The target is a DUF6916 domain-containing protein from Agrobacterium.

Target sequence: MDIQRLSAEVFLPHIGADFSLLGDGDTVLMVKLADCRKYPRGTMPGTARTAFRLLFETAANQMPPRNDGIFTIQHETIGTVGPVHIGRVISDRADTAVLEIIFN

Starting nanobody, numbered sequentially rather than by an antibody scheme: EVQLVESGGGQVETGGSLRLSCQASGSFSSIENMAWFRQRPGKEREFVATIDMIDDDITYGSSVKGRFTISRDNAKSTVYLQMNSLKPEDTAVYYCYAFYRLRESWGQGTQVTVSS

Every structure and binding outcome described here was computed, not measured.

## Step 1: Positions 52 and 102

The binder edits Asp52→Asn and Leu102→Tyr made predicted binding much weaker than in the starting design. In CDR2, Asp52 had formed a salt bridge with target Arg37, which neutral asparagine cannot do. In CDR3, Leu102 had rested against target Val89 and Ser91, where tyrosine may have been too bulky. The variant had no reliable pose, and either edit could have been responsible.

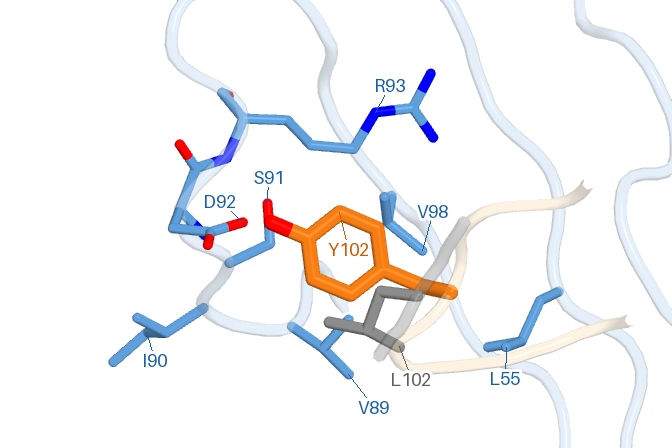
Leu102→Tyr overlaid on the earlier pose near target Val89, Ser91 and Arg93, with the old side chain gray, the new one orange and target residues blue. In every panel, a dashed line is a polar contact in that particular model; the text goes by what most predictions agree on, which may be fewer bonds.

## Step 2: Positions 32, 57 and 103

A large predicted loss followed Glu32→Asp, Asp57→Trp and Arg103→Trp. The original side chains had formed salt bridges with target Arg37, Lys38 and Asp92, respectively. Aspartate shortened the reach of the first, while tryptophan removed the charge from the others. No dependable pose emerged to show which mattered.

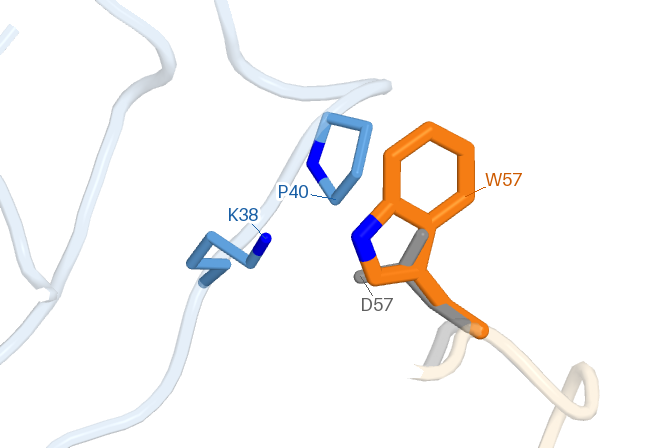
Asp57→Trp overlaid on the earlier pose beside target Lys38 and Pro40.

## Step 3: Position 32

With Glu32→Arg alone, predicted binding was far weaker, and the binder could not be placed with confidence. This CDR1 edit replaced a partner of target Arg37 with a residue of the same positive charge, so repulsion was a plausible cause.

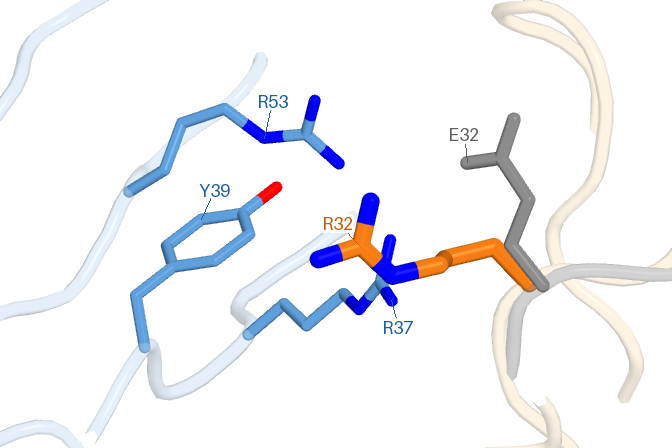
Glu32→Arg overlaid on the earlier pose near target Arg37, Tyr39 and Arg53.

## Step 4: Positions 54, 97 and 104

Ile54→Thr, Tyr97→Asn and Glu104→Tyr together produced a large predicted loss. Ile54 had only grazed target Arg37, and Glu104 had paired with target Lys32. Tyr97 had laid its ring against target Ile15 while hydrogen bonding to Asp35 and the backbone of Ala34. Asparagine is probably too short to do both jobs, although the uncertain pose left the cause open.

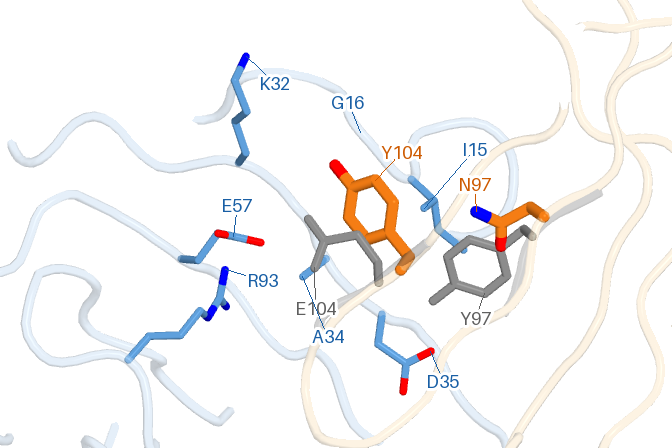
Glu104→Tyr and Tyr97→Asn with target Ile15, Lys32, Ala34, Asp35 and Glu57.

## Step 5: Positions 52 and 59

Predicted binding was weaker after Asp52→Glu and Thr59→Asp, with no convincing pose. Glutamate kept the charge suited to target Arg37 but extended it farther. Thr59 had touched target Glu9 and hydrogen bonded to Lys38, so aspartate there might have attracted the lysine while repelling the glutamate.

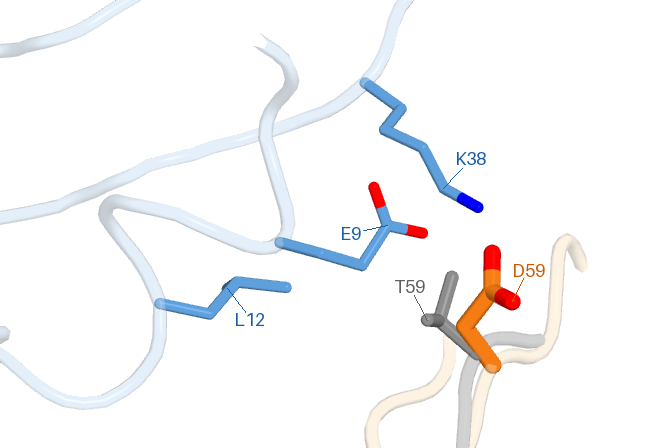
Thr59→Asp overlaid on the earlier pose near target Glu9, Leu12 and Lys38.

## Step 6: Positions 28, 34 and 101

Phe28→Leu, Met34→Val and Arg101→Ser gave a predicted gain. None of these CDR1 and CDR3 positions contacted the target consistently, before or after. In the framework, binder Arg45 gained a hydrogen bond to the backbone of target Ile15, while binder Trp106 lost contact with that residue. The contacts did not clearly explain the gain, which may have reflected loop shape. All three edits were carried forward into the best design so far.

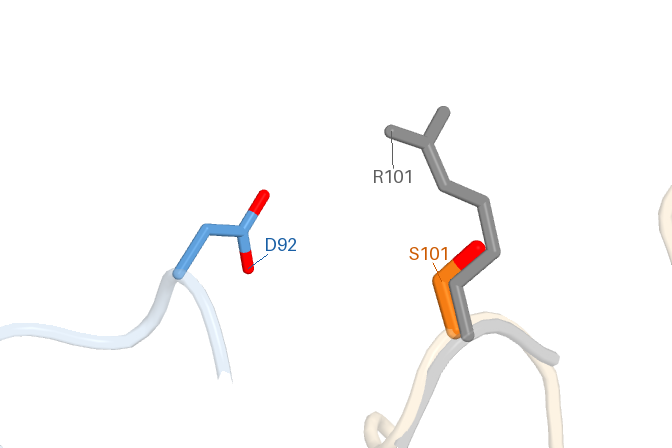
Arg101→Ser near target Asp92.

## Step 7: Positions 54 and 103

Against the new best design so far, Ile54→Gly and Arg103→Thr made predicted binding much weaker. Arg103 had paired with target Asp92 and lain against Arg93, contacts that short, neutral threonine could hardly reproduce. Ile54 had touched the target only lightly, but glycine may have loosened CDR2. Neither explanation could be checked without a trustworthy pose.

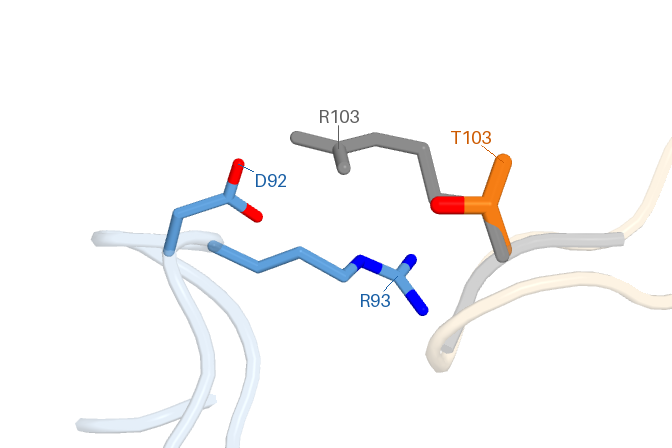
Arg103→Thr overlaid on the earlier pose beside target Asp92 and Arg93.

## Step 8: Positions 58, 103 and 104

Ile58→Gly, Arg103→Phe and Glu104→Asp left predicted binding about the same. The binder adopted a different pose, in which Gly58 and Phe103 had no consistent contacts. Glu104 had by now been pairing with target Lys32 and Arg93, whereas Asp104 merely brushed Gly16. Because the binder had moved, the result did not show that the old contacts were dispensable in the original pose. The edits were not kept.

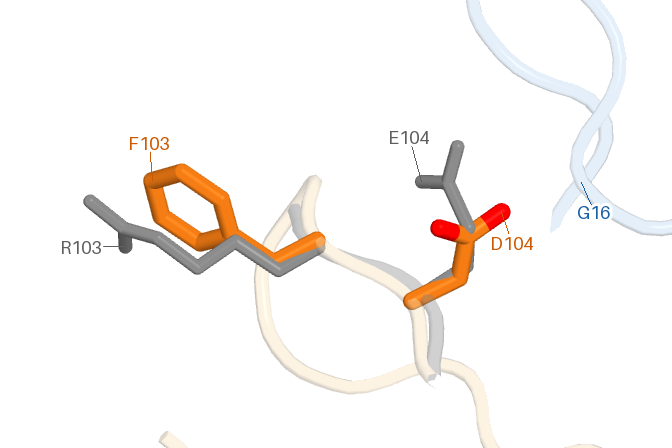
Glu104→Asp and Arg103→Phe with target Gly16, the old binder overlaid on the new pose.

## Step 9: Positions 33 and 104

Predicted binding became stronger with Asn33→Arg and Glu104→Ala. In CDR1, Asn33 had hydrogen bonded to target Asp35. The longer, positive arginine formed a salt bridge with it and also hydrogen bonded to the backbone of Cys36. Ala104 gave up the salt bridges with target Lys32 and Arg93 but escaped the like charge of Glu57.

Either edit could have contributed, and both were carried forward. Among other shifts, binder Glu32 now hydrogen bonded to target Arg37 through the backbone and lay near the negative Asp35.

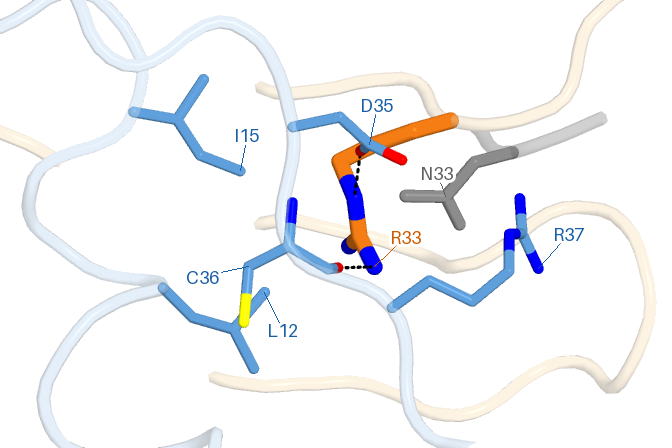
Asn33→Arg with target Asp35, Cys36 and Arg37.

## Step 10: Position 99

Phe99→Arg caused a large predicted loss relative to the best design so far. The CDR3 phenylalanine had covered target Ala34, Asp35 and Leu55. Arginine retained contact with Ala34 and Asp35 and formed a salt bridge with Glu57, but it lost Leu55 and approached the positive Arg93. The new ion pair apparently could not offset lost hydrophobic contact and added repulsion.

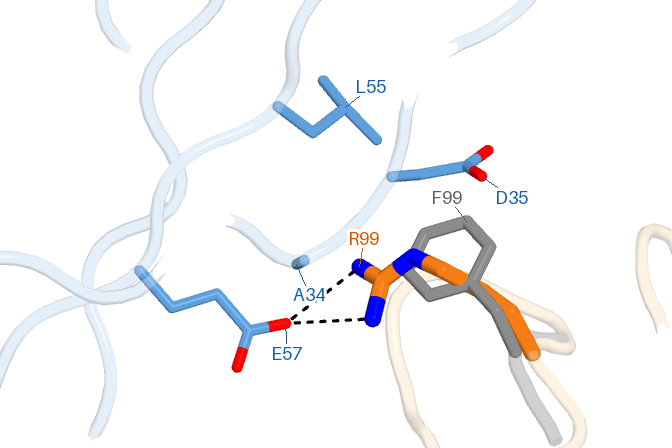
Phe99→Arg with target Ala34, Asp35, Leu55 and Glu57.

## Step 11: Position 53

Met53→Leu made no appreciable difference to predicted binding. Neither side chain at this CDR2 position contacted the target consistently, which fitted a neutral exchange of similar hydrophobic residues. Methionine was retained.

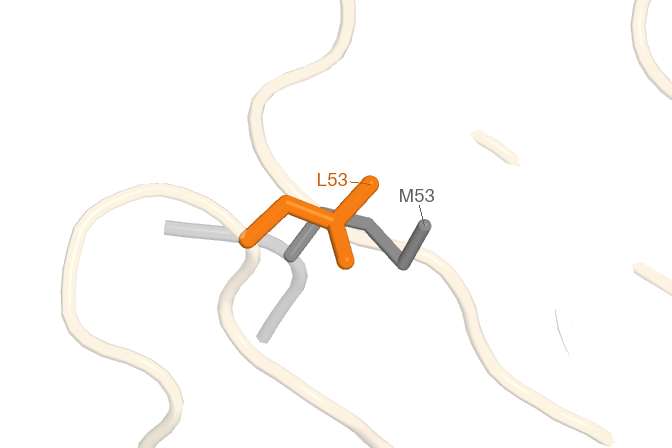
Met53→Leu, with no target residue close enough to be drawn.

## Step 12: Position 99

Phe99→Val weakened predicted binding. Valine touched target Asp35 but no longer reached Ala34 or Leu55, although binder Leu102 picked up contact with Leu55. Taken with the arginine result, this suggested that the site needed a broad nonpolar surface, which a small hydrophobic residue could not supply.

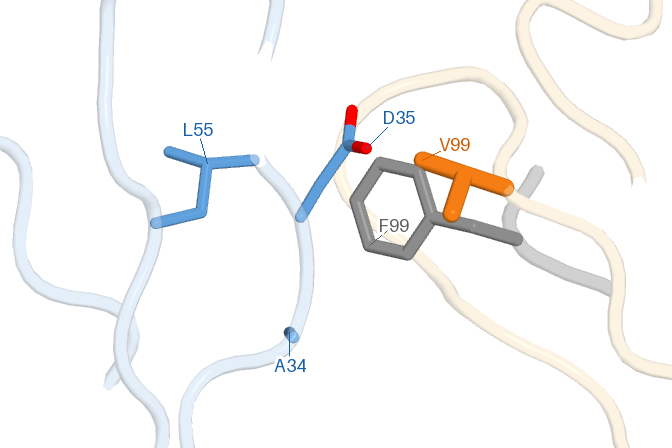
Phe99→Val with target Ala34, Asp35 and Leu55.

## Step 13: Positions 54, 97 and 99

The combination Ile54→Leu, Tyr97→Leu and Phe99→Gln brought a large predicted loss and no reliable pose. Ile54 had been resting against target Arg37, and leucine changed its branching. Leu97 lacked the hydroxyl for a hydrogen bond to the backbone of target Ala34, and Gln99 offered a polar group to Leu55. Losing both aromatic rings was a likely, though not isolated, cause.

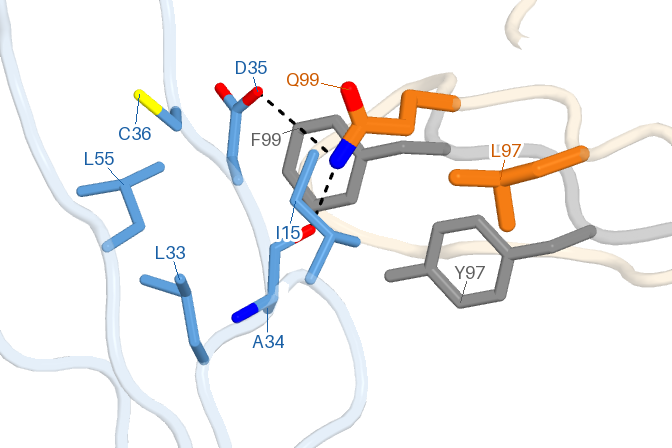
Phe99→Gln and Tyr97→Leu with target Ile15, Ala34, Asp35 and Leu55.

## Step 14: Positions 33, 52 and 99

Much weaker predicted binding followed Arg33→Lys, Asp52→Asn and Phe99→Leu. Lysine kept its charge but lacked the branched tip that may have let arginine engage target Asp35 and Cys36 together. Asn52 could not form a salt bridge with target Arg37, and Leu99 offered less surface than phenylalanine. The pose was uncertain, and these effects could not be separated.

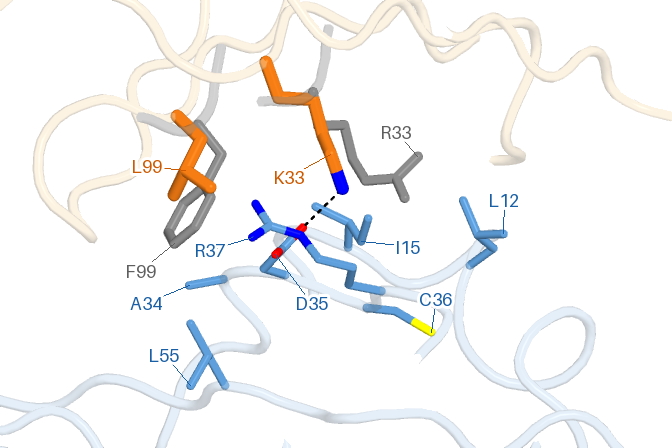
Arg33→Lys and Phe99→Leu with target Ala34, Asp35, Cys36 and Leu55.

## Step 15: Positions 57, 102 and 103

Asp57→Glu, Leu102→Phe and Arg103→Tyr resulted in a large predicted loss. Glu57 in the binder preserved the salt bridge with target Lys38. Phe102 kept the contact with target Ser91 and the backbone hydrogen bond to Arg93, and added Leu55, Val89 and Val98. Tyr103 still lay against target Arg93 but lost the salt bridge with Asp92. That loss may have mattered in this pose, or the larger ring may have crowded the interface. More contacts did not ensure stronger predicted binding.

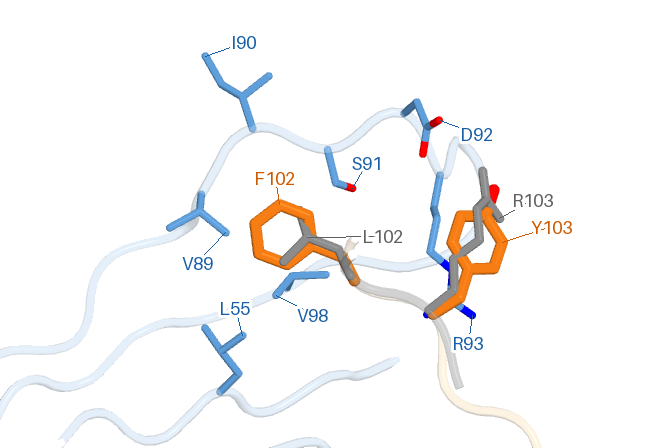
Leu102→Phe and Arg103→Tyr with target Leu55, Val89, Ser91, Asp92, Arg93 and Val98.

## Step 16: Positions 50, 57 and 102

With Thr50→Tyr, Asp57→Tyr and Leu102→Phe, predicted binding was far weaker. Thr50 had only skimmed target Leu12, Asp57 had paired with Lys38, and Leu102 had touched Ser91. The added rings may have crowded the interface while removing a useful charge, but no credible pose was available to confirm this.

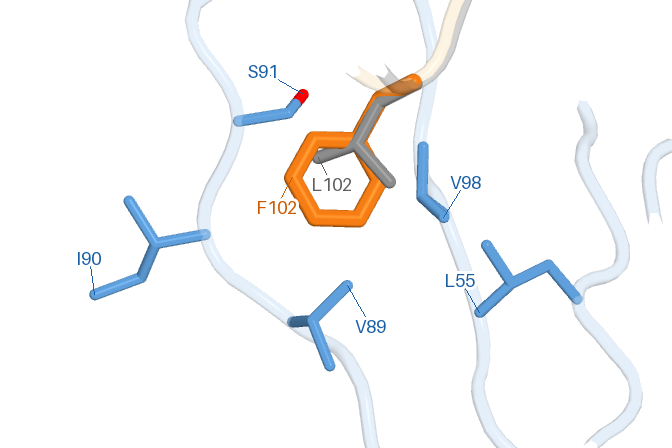
Leu102→Phe with target Leu55, Val89, Ser91 and Val98.

## Step 17: Position 32

Glu32→Asn yielded a predicted gain and was carried forward. Since step 9, Glu32 had lain near target Asp35 without its original salt bridge to Arg37. Asn32 made no consistent target contact, giving up even the backbone hydrogen bond. A neutral side chain probably relieved repulsion from Asp35 without introducing the positive charge that had fared poorly beside Arg37 in step 3.

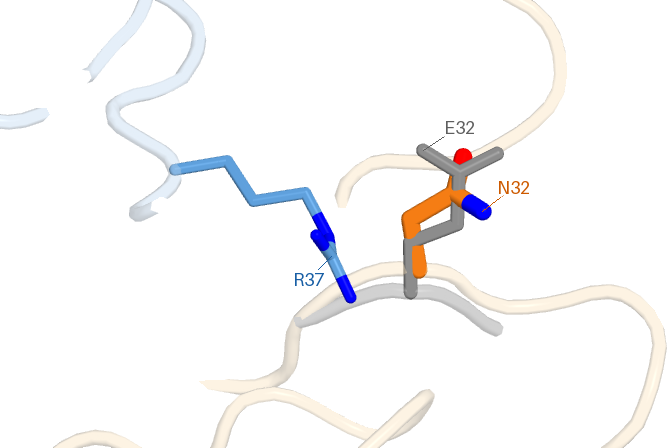
Glu32→Asn near target Arg37.

## Step 18: Positions 97 and 99

Tyr97→Leu and Phe99→Asn led to a large predicted loss against the best design so far, and the pose became unreliable. The original rings had spanned target Ile15, Ala34, Asp35 and Leu55. Smaller replacements probably left that surface poorly covered, and leucine could not supply tyrosine's hydrogen bond.

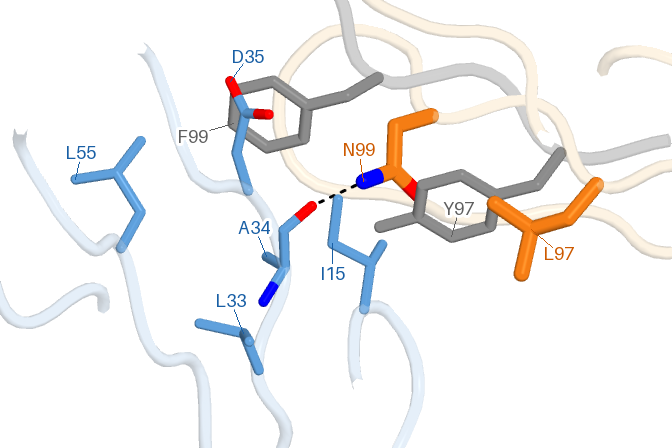
Phe99→Asn and Tyr97→Leu with target Ile15, Ala34, Asp35 and Leu55.

## What the predictions favor

The best design overall came from step 17 and carried Phe28→Leu, Glu32→Asn, Asn33→Arg, Met34→Val, Arg101→Ser and Glu104→Ala. Its predicted binding was much stronger than at the start, and its interface was modelled with moderate confidence.

Final sequence: EVQLVESGGGQVETGGSLRLSCQASGSLSSINRVAWFRQRPGKEREFVATIDMIDDDITYGSSVKGRFTISRDNAKSTVYLQMNSLKPEDTAVYYCYAFYSLRASWGQGTQVTVSS

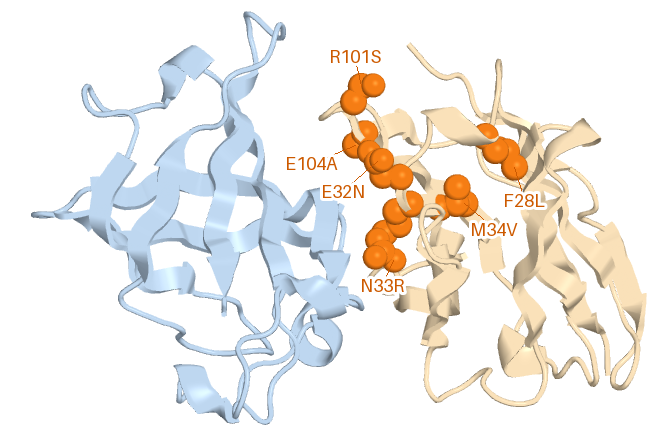
The final complex, with the target pale blue, the binder pale orange and side chains that differ from the start as orange spheres.

The predictions favored a binder that matched the target strand from Ala34 to Lys38. Binder Phe99 covered target Ala34, Asp35 and Leu55, and single edits showed that neither arginine nor valine could replace it. Binder Tyr97 combined a ring against target Ile15 with a hydrogen bond to the backbone of Ala34. Charges along the strand were complementary: binder Arg33 faced target Asp35, binder Asp52 and Asp55 faced Arg37, and binder Asp57 faced Lys38. With Arg33 present, position 32 did better with neutral asparagine than with glutamate.

On one flank, binder Leu102 and Arg103 engaged target Ser91 through Arg93. On the other, framework Phe37 and Phe47 met target Ile15 and Pro13. The predictions argued against arginine at binder position 32 and against losing the ring at 99. More tentatively, since the evidence came from combined edits, they discouraged replacing Tyr97, neutralizing Asp52 or Asp57, enlarging Leu102 to an aromatic residue, or removing the charge of Arg103 in this pose.